Substitutions in a minibinder against a Photobacterium ProQ/FINO family protein

Target sequence: MIELEQKSKPLTLNRNNAHKSTGIKPSRSKKLYKPTPVKKHKKLTKAELLARNEKQQRQDNIEKAQVWLCKTFPKVFNKTRLVPLEIGIHKKIAAVHKDQGGSDALGFGWQPLKRALRKWTSRPAYIRLLTEESLFRRSEVGGIAGEVTEEQAAIAKKAVNKLRAKRKKTNNKK

Starting binder sequence: DLEEELKIRLLLMYNIFQSDSPGDLREDMSEIMEEFVEELEDEGKELSEEDMEELRSVFEMMFQILMMIAMKRLKKKASKQ

All structures and changes in binding described here are computed, not measured.

1. The starting design, which is the first baseline, receives aspartate in place of Glu5 and valine in place of Lys45. Glu5, in helix 1, only grazes target Lys162, and Lys45, in a loop, has no lasting target contact. The pair is predicted to be tolerated, without gain, and the baseline stands. Asp5 forms a salt bridge with Lys162 and binder Glu4 comes to rest against the same lysine, while Val45 makes no stable contact. The new bridge apparently adds little here.

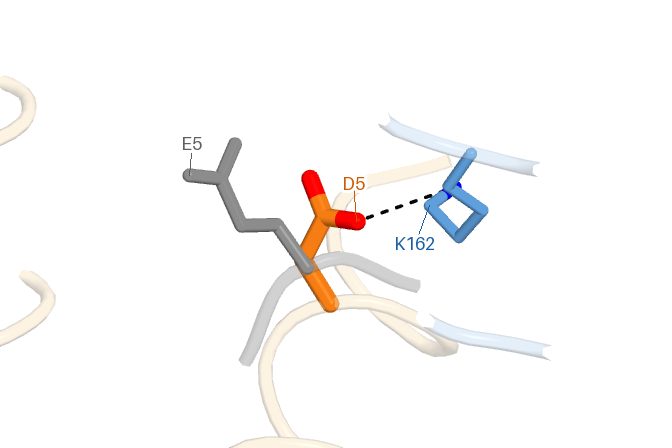
Aspartate in place of binder Glu5 near Lys162, with the old side chain gray, the new one orange and target residues blue. Only one of the repeated predictions is pictured each time, with dashes for its possible hydrogen bonds; the text follows the consensus of the predictions, so the two can differ.

2. The binder takes alanine in place of Glu5 and glycine in place of Glu35. Glu5 lies at the edge of target Lys162, while Glu35, in helix 2, forms salt bridges with target Arg115 and Arg118. The substitutions are predicted to be severely damaging and are discarded. No reliable binding arrangement emerges. Losing the acid that pairs with the arginines is a likely cause, and glycine may also loosen the helix, but a contribution from Ala5 cannot be excluded.

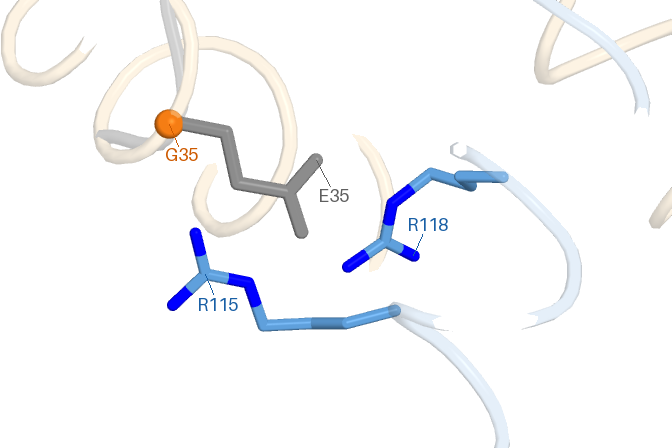
Glycine in place of binder Glu35, with the variant overlaid on the earlier design's pose beside target Arg115 and Arg118.

3. This trial puts asparagine in place of Glu5, which brushes target Lys162, and serine in place of Glu35, the partner of target Arg115 and Arg118. The variant is predicted to bind far more weakly, leaving the baseline unchanged. Again the binder cannot be placed with confidence. Polar but uncharged side chains seem unable to stand in for these acids, although the positions are not tested separately.

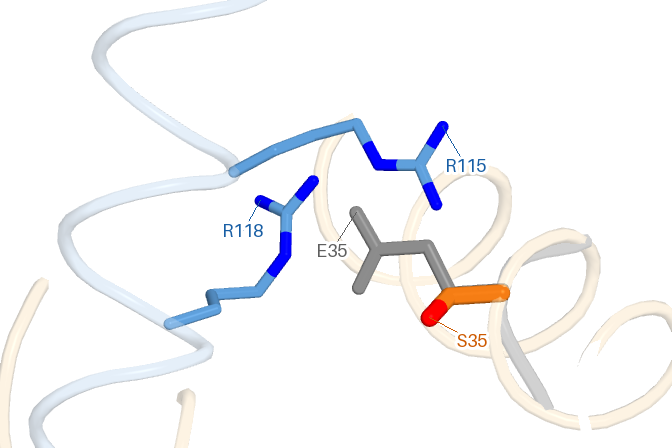
Serine in place of binder Glu35, with the variant overlaid on the earlier design's pose beside target Arg115 and Arg118.

4. The only substitution is aspartate in place of Glu35, which lies against target Arg115 and pairs with it and Arg118. It is predicted to be harmless but no better, and is not adopted. Asp35 keeps the salt bridges to both arginines, though it no longer nestles against Arg115. Negative charge appears to matter more here than side-chain length.

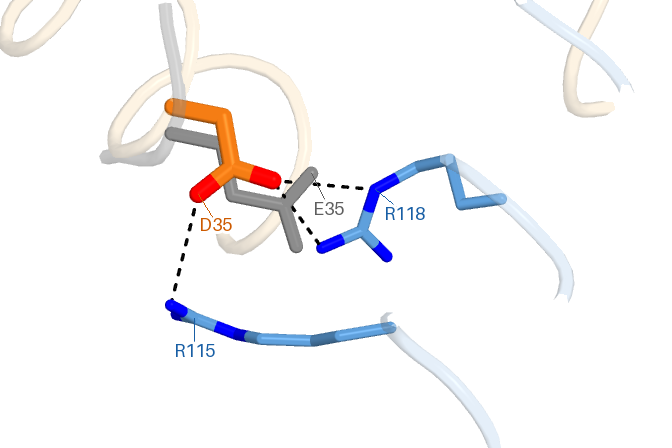
Aspartate in place of binder Glu35, shown with target Arg115 and Arg118.

5. Helix 3 receives lysine in place of Ile69, which has no persistent contact with the target. The modelled interface improves, and this variant becomes the baseline. Lys69 forms a salt bridge with target Glu151, and the binder repositions, with Glu35 no longer lying against Arg115. The gain probably comes from giving a partner to an acidic residue on this largely basic surface.

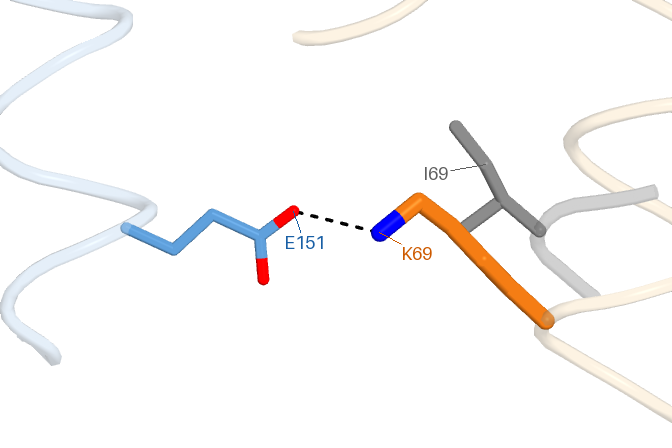
Lysine in place of binder Ile69, shown with target Glu151.

6. The next variant has arginine in place of Glu43 and tyrosine in place of Lys69. In the baseline, Glu43 of helix 2 forms a salt bridge with target Lys166, and Lys69 with target Glu151. The combination is predicted to be harmful and is dropped. Arg43 finds no stable partner, and Tyr69 only skims Glu151. As the binder moves, its Leu12 leaves target Ile155, although its Glu35 regains contact with Arg115 and its Glu38 pairs with Arg58. The broken salt bridges plausibly explain the loss, in unknown proportions.

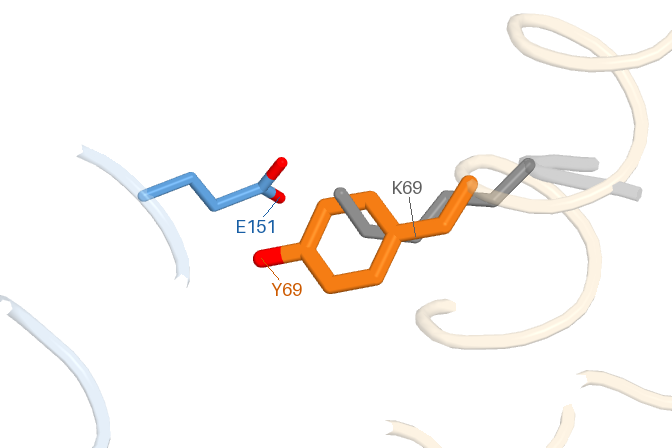
Tyrosine in place of binder Lys69, shown with target Glu151.

7. The binder carries aspartate in place of Glu5 and aspartate in place of Glu39. Glu5 makes glancing contact with target Lys162 and Lys166, and Glu39, in helix 2, has no regular partner. This design is predicted to bind more tightly, and both substitutions enter the baseline. In the adjusted pose Asp5 forms a salt bridge with Lys162, Asp39 just reaches target Arg115, and binder Glu35 settles against that arginine. The shorter acids may suit the spacing of these basic residues, but neither can be credited alone, and Asp5 brings no evident gain in trial 1.

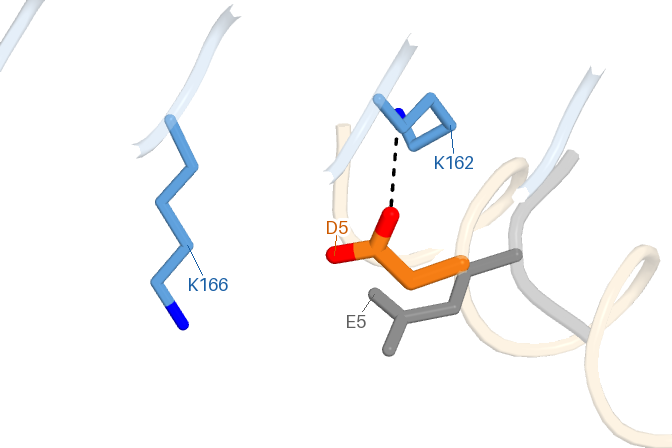
Aspartate in place of binder Glu5, shown with target Lys162 and Lys166.

8. The loop after helix 1 receives glutamate in place of Gln18, which rests against target Ile87. The modelled interface deteriorates, so Gln18 stays. Glu18 touches the same isoleucine, and the contacts do not explain the difference. One possibility is the cost of holding an unpaired charge beside a hydrophobic side chain.

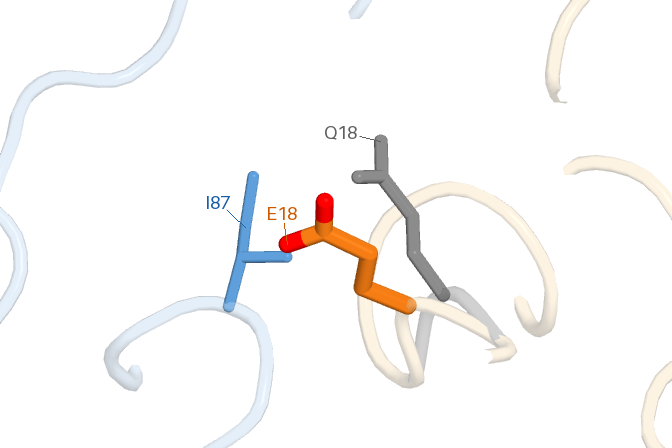
Glutamate in place of binder Gln18, shown with target Ile87.

9. Helix 1 takes glutamate in place of Asp5 and methionine in place of Leu12. Asp5 pairs with target Lys162, and Leu12 sits against target Ile127 and Ile155. Together they are predicted to be damaging, and neither is kept. Glu5 bridges to target Lys166 instead, while Met12 holds Ile155 but loses Ile127. Branched leucine may fill this hydrophobic patch better than flexible methionine, though the reversion at position 5 could also account for the loss.

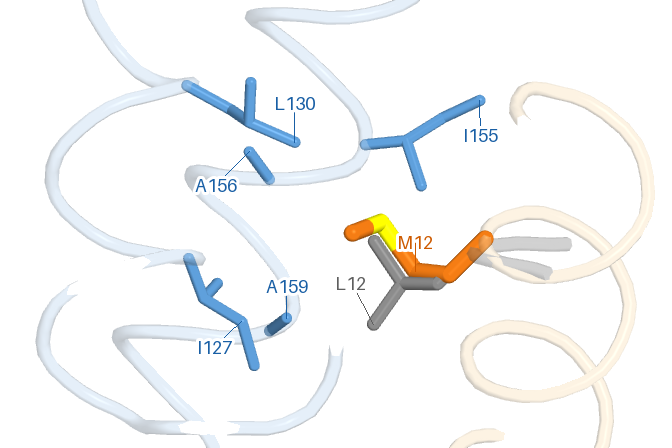
Methionine in place of binder Leu12, shown with target Ile127, Leu130, Ile155, Ala156 and Ala159.

10. This trial tests leucine in place of Glu35, which both lies against and forms salt bridges with target Arg115 and Arg118. Binding is predicted to be much weaker, and the baseline is retained. Leu35 leans on Arg118 and Lys119 without pairing with any charge, and the binder is displaced. Its Glu27 gains bonds to target Gln111 and Lys114, and its Asp28 meets Arg118, but its Ile16 loses Gly88 and Thr121, and its Phe17 loses Leu117. In line with trials 2 to 4, this single substitution suggests that an acid at position 35 anchors the wider interface.

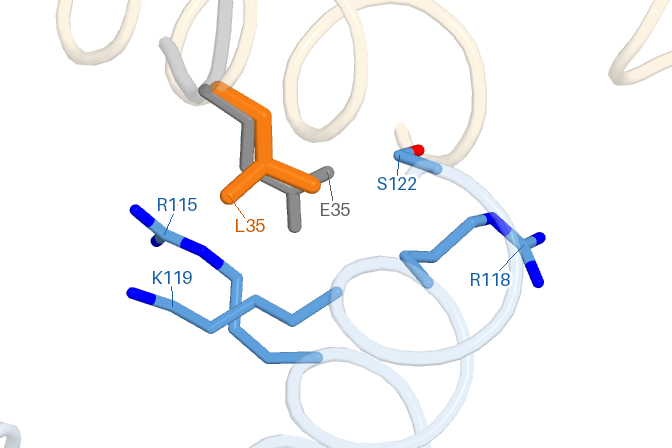
Leucine in place of binder Glu35, with the old binder overlaid on the new pose beside target Arg115, Arg118, Lys119 and Ser122.

11. Helix 2 receives serine in place of Glu31 and leucine in place of Val37. Glu31 hydrogen-bonds to target Gln111 and forms salt bridges with Lys114 and Arg118, whereas Val37 does not engage the target. The variant is predicted to bind more weakly and is set aside. Ser31 only grazes Arg118, Leu37 remains uninvolved, and binder Asp5 moves against Lys162 as the pose changes. Loss of the Glu31 network is the likelier cause, although an indirect effect of Leu37 remains possible.

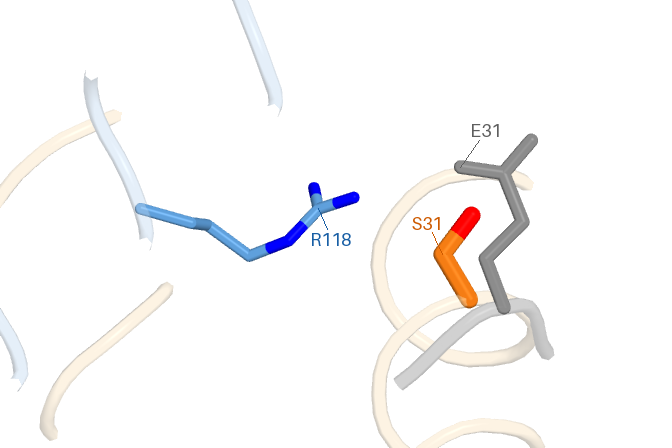
Serine in place of binder Glu31, with the old binder overlaid on the new pose beside target Arg118.

12. The substitutions, both in helix 1, are tyrosine in place of Arg9 and glutamate in place of Ile16. Arg9 has no sustained target contact. Ile16 lies against target Thr121 and Tyr126 and makes a backbone hydrogen bond with Gly88. The pair is predicted to be advantageous and defines the new baseline. Tyr9 lightly touches target Ser122, while Glu16 contacts Tyr126 and Leu130, hydrogen-bonds to Tyr126 and forms a salt bridge with Arg137. The binder reseats, losing the Gly88 bond and the bridge from its Asp28 to target Lys114. Glutamate may satisfy polar groups that isoleucine cannot, but removing Arg9's positive charge near a basic target could also help.

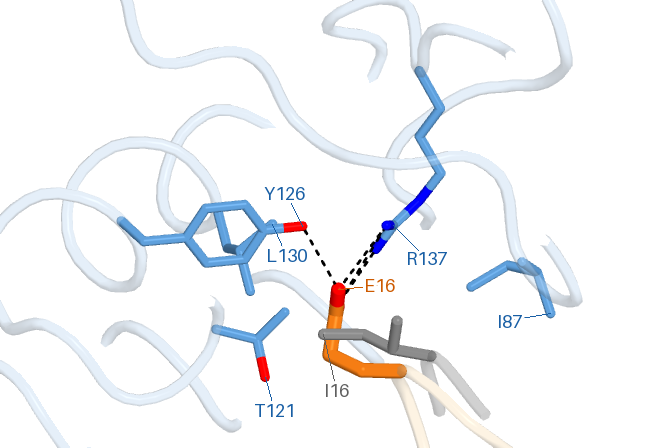
Glutamate in place of binder Ile16, shown with target Ile87, Thr121, Tyr126, Leu130 and Arg137.

13. This variant has proline in place of Gln18, which contacts target Ile87, and aspartate in place of Glu35, which pairs with target Arg115 and Arg118. The substitutions are predicted to be helpful, and both are carried forward. Pro18 keeps Ile87 and adds a backbone hydrogen bond to target His90, and Asp35 preserves the arginine bridges. Elsewhere, binder Ile32 loses contact with Arg118, and binder Lys77 approaches the like charge of target Lys91. Because Asp35 alone is neutral on an earlier baseline, proline is the likelier contributor, perhaps by stiffening the loop while offering Ile87 an uncharged surface.

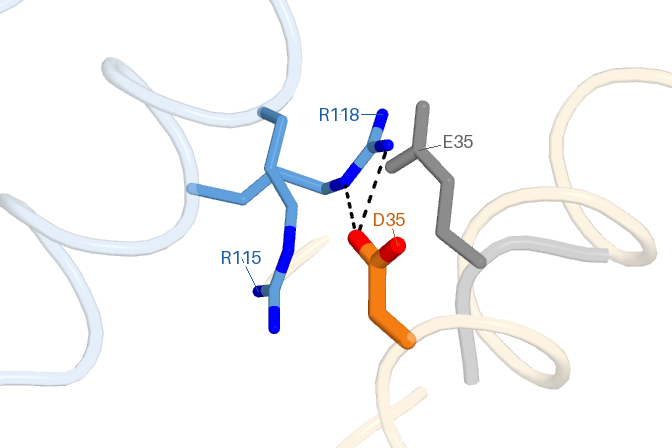
Aspartate in place of binder Glu35, shown with target Arg115 and Arg118.

14. Helix 3 takes glutamate in place of Met68, which makes no consistent target contact. Predicted binding is essentially unchanged, as is the baseline. The binder moves, but Glu68 also finds no partner, suggesting that added negative charge does little without a basic residue in reach.

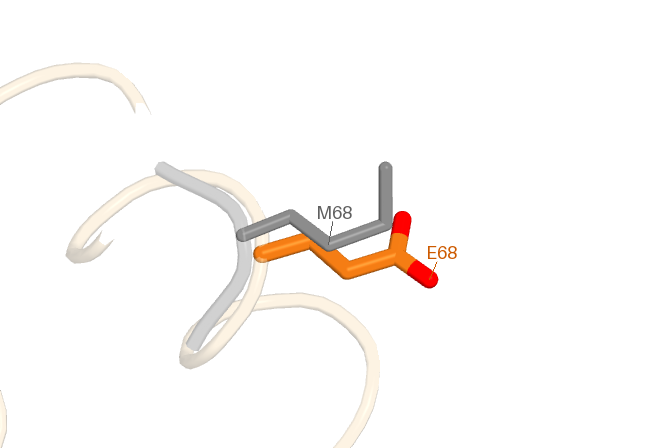
Glutamate in place of binder Met68, with no target residue close enough to be drawn.

15. Helix 2 receives glutamate in place of Asp24, which has no lasting partner on the target. The substitution is predicted to be tolerated, with no advantage, and is not kept. Glu24 reaches target Lys91 to form a salt bridge, and binder Ile32 regains Arg118. The bridge may add little because binder Asp20 already pairs with that lysine.

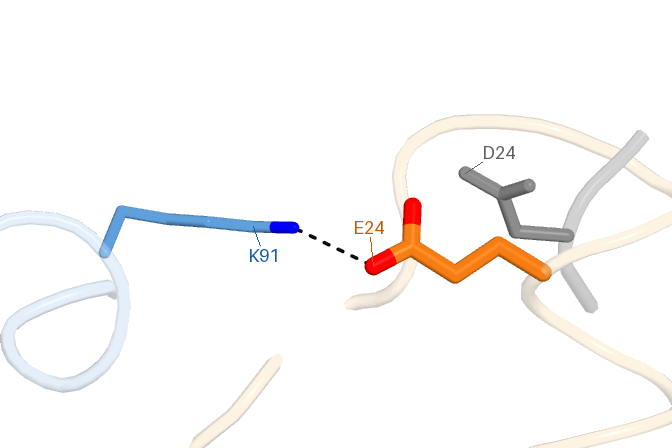
Glutamate in place of binder Asp24, shown with target Lys91.

The best design overall is that of trial 13, which carries Asp5, Tyr9, Glu16, Pro18, Asp35, Asp39 and Lys69. Its interface is modelled with confidence, and it is predicted to bind far more tightly than the starting design.

Final binder sequence: DLEEDLKIYLLLMYNEFPSDSPGDLREDMSEIMEDFVEDLEDEGKELSEEDMEELRSVFEMMFQILMMKAMKRLKKKASKQ

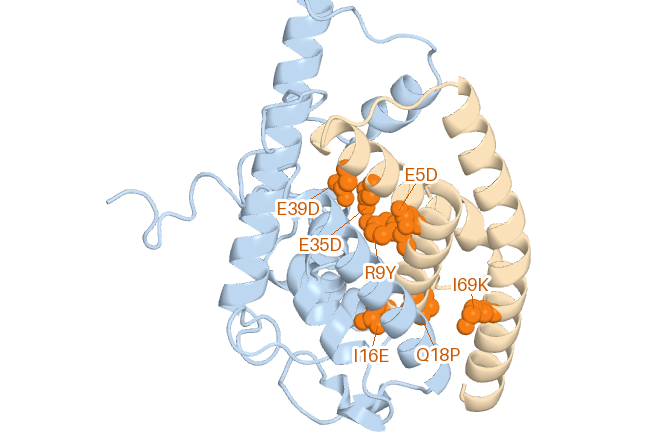
The final complex, with the target pale blue, the binder pale orange and side chains that differ from the start as orange spheres.

The predictions favor a binder that meets this basic target with well-placed acids around a hydrophobic center. The clearest need is glutamate or aspartate at binder position 35, facing target Arg115 and Arg118, supported by Glu31 against Gln111, Lys114 and Arg118. Binder Asp5, Asp20, Glu38, Asp39 and Asp42 pair with target Lys162, Lys91, Arg58, Arg115 and Lys55, respectively. Position 69 instead favors a positive charge, opposite target Glu151.

In the center, binder Leu12 meets target Ile127 and Ile155, and glutamate at position 16 suits target Tyr126 and Arg137. Position 18 favors an uncharged residue beside target Ile87, with proline in the best design. Binder Ile8, Leu11, Met13 and Phe17 also make nonpolar contacts in the model, but are never varied.

The predictions argue against an uncharged residue at position 35 and against glutamate at position 18. Less certainly, since each is changed alongside another position, they discourage replacing Leu12, Glu31, Glu43 or Lys69. Extra acid is not expected to help where it has no partner or merely shares one.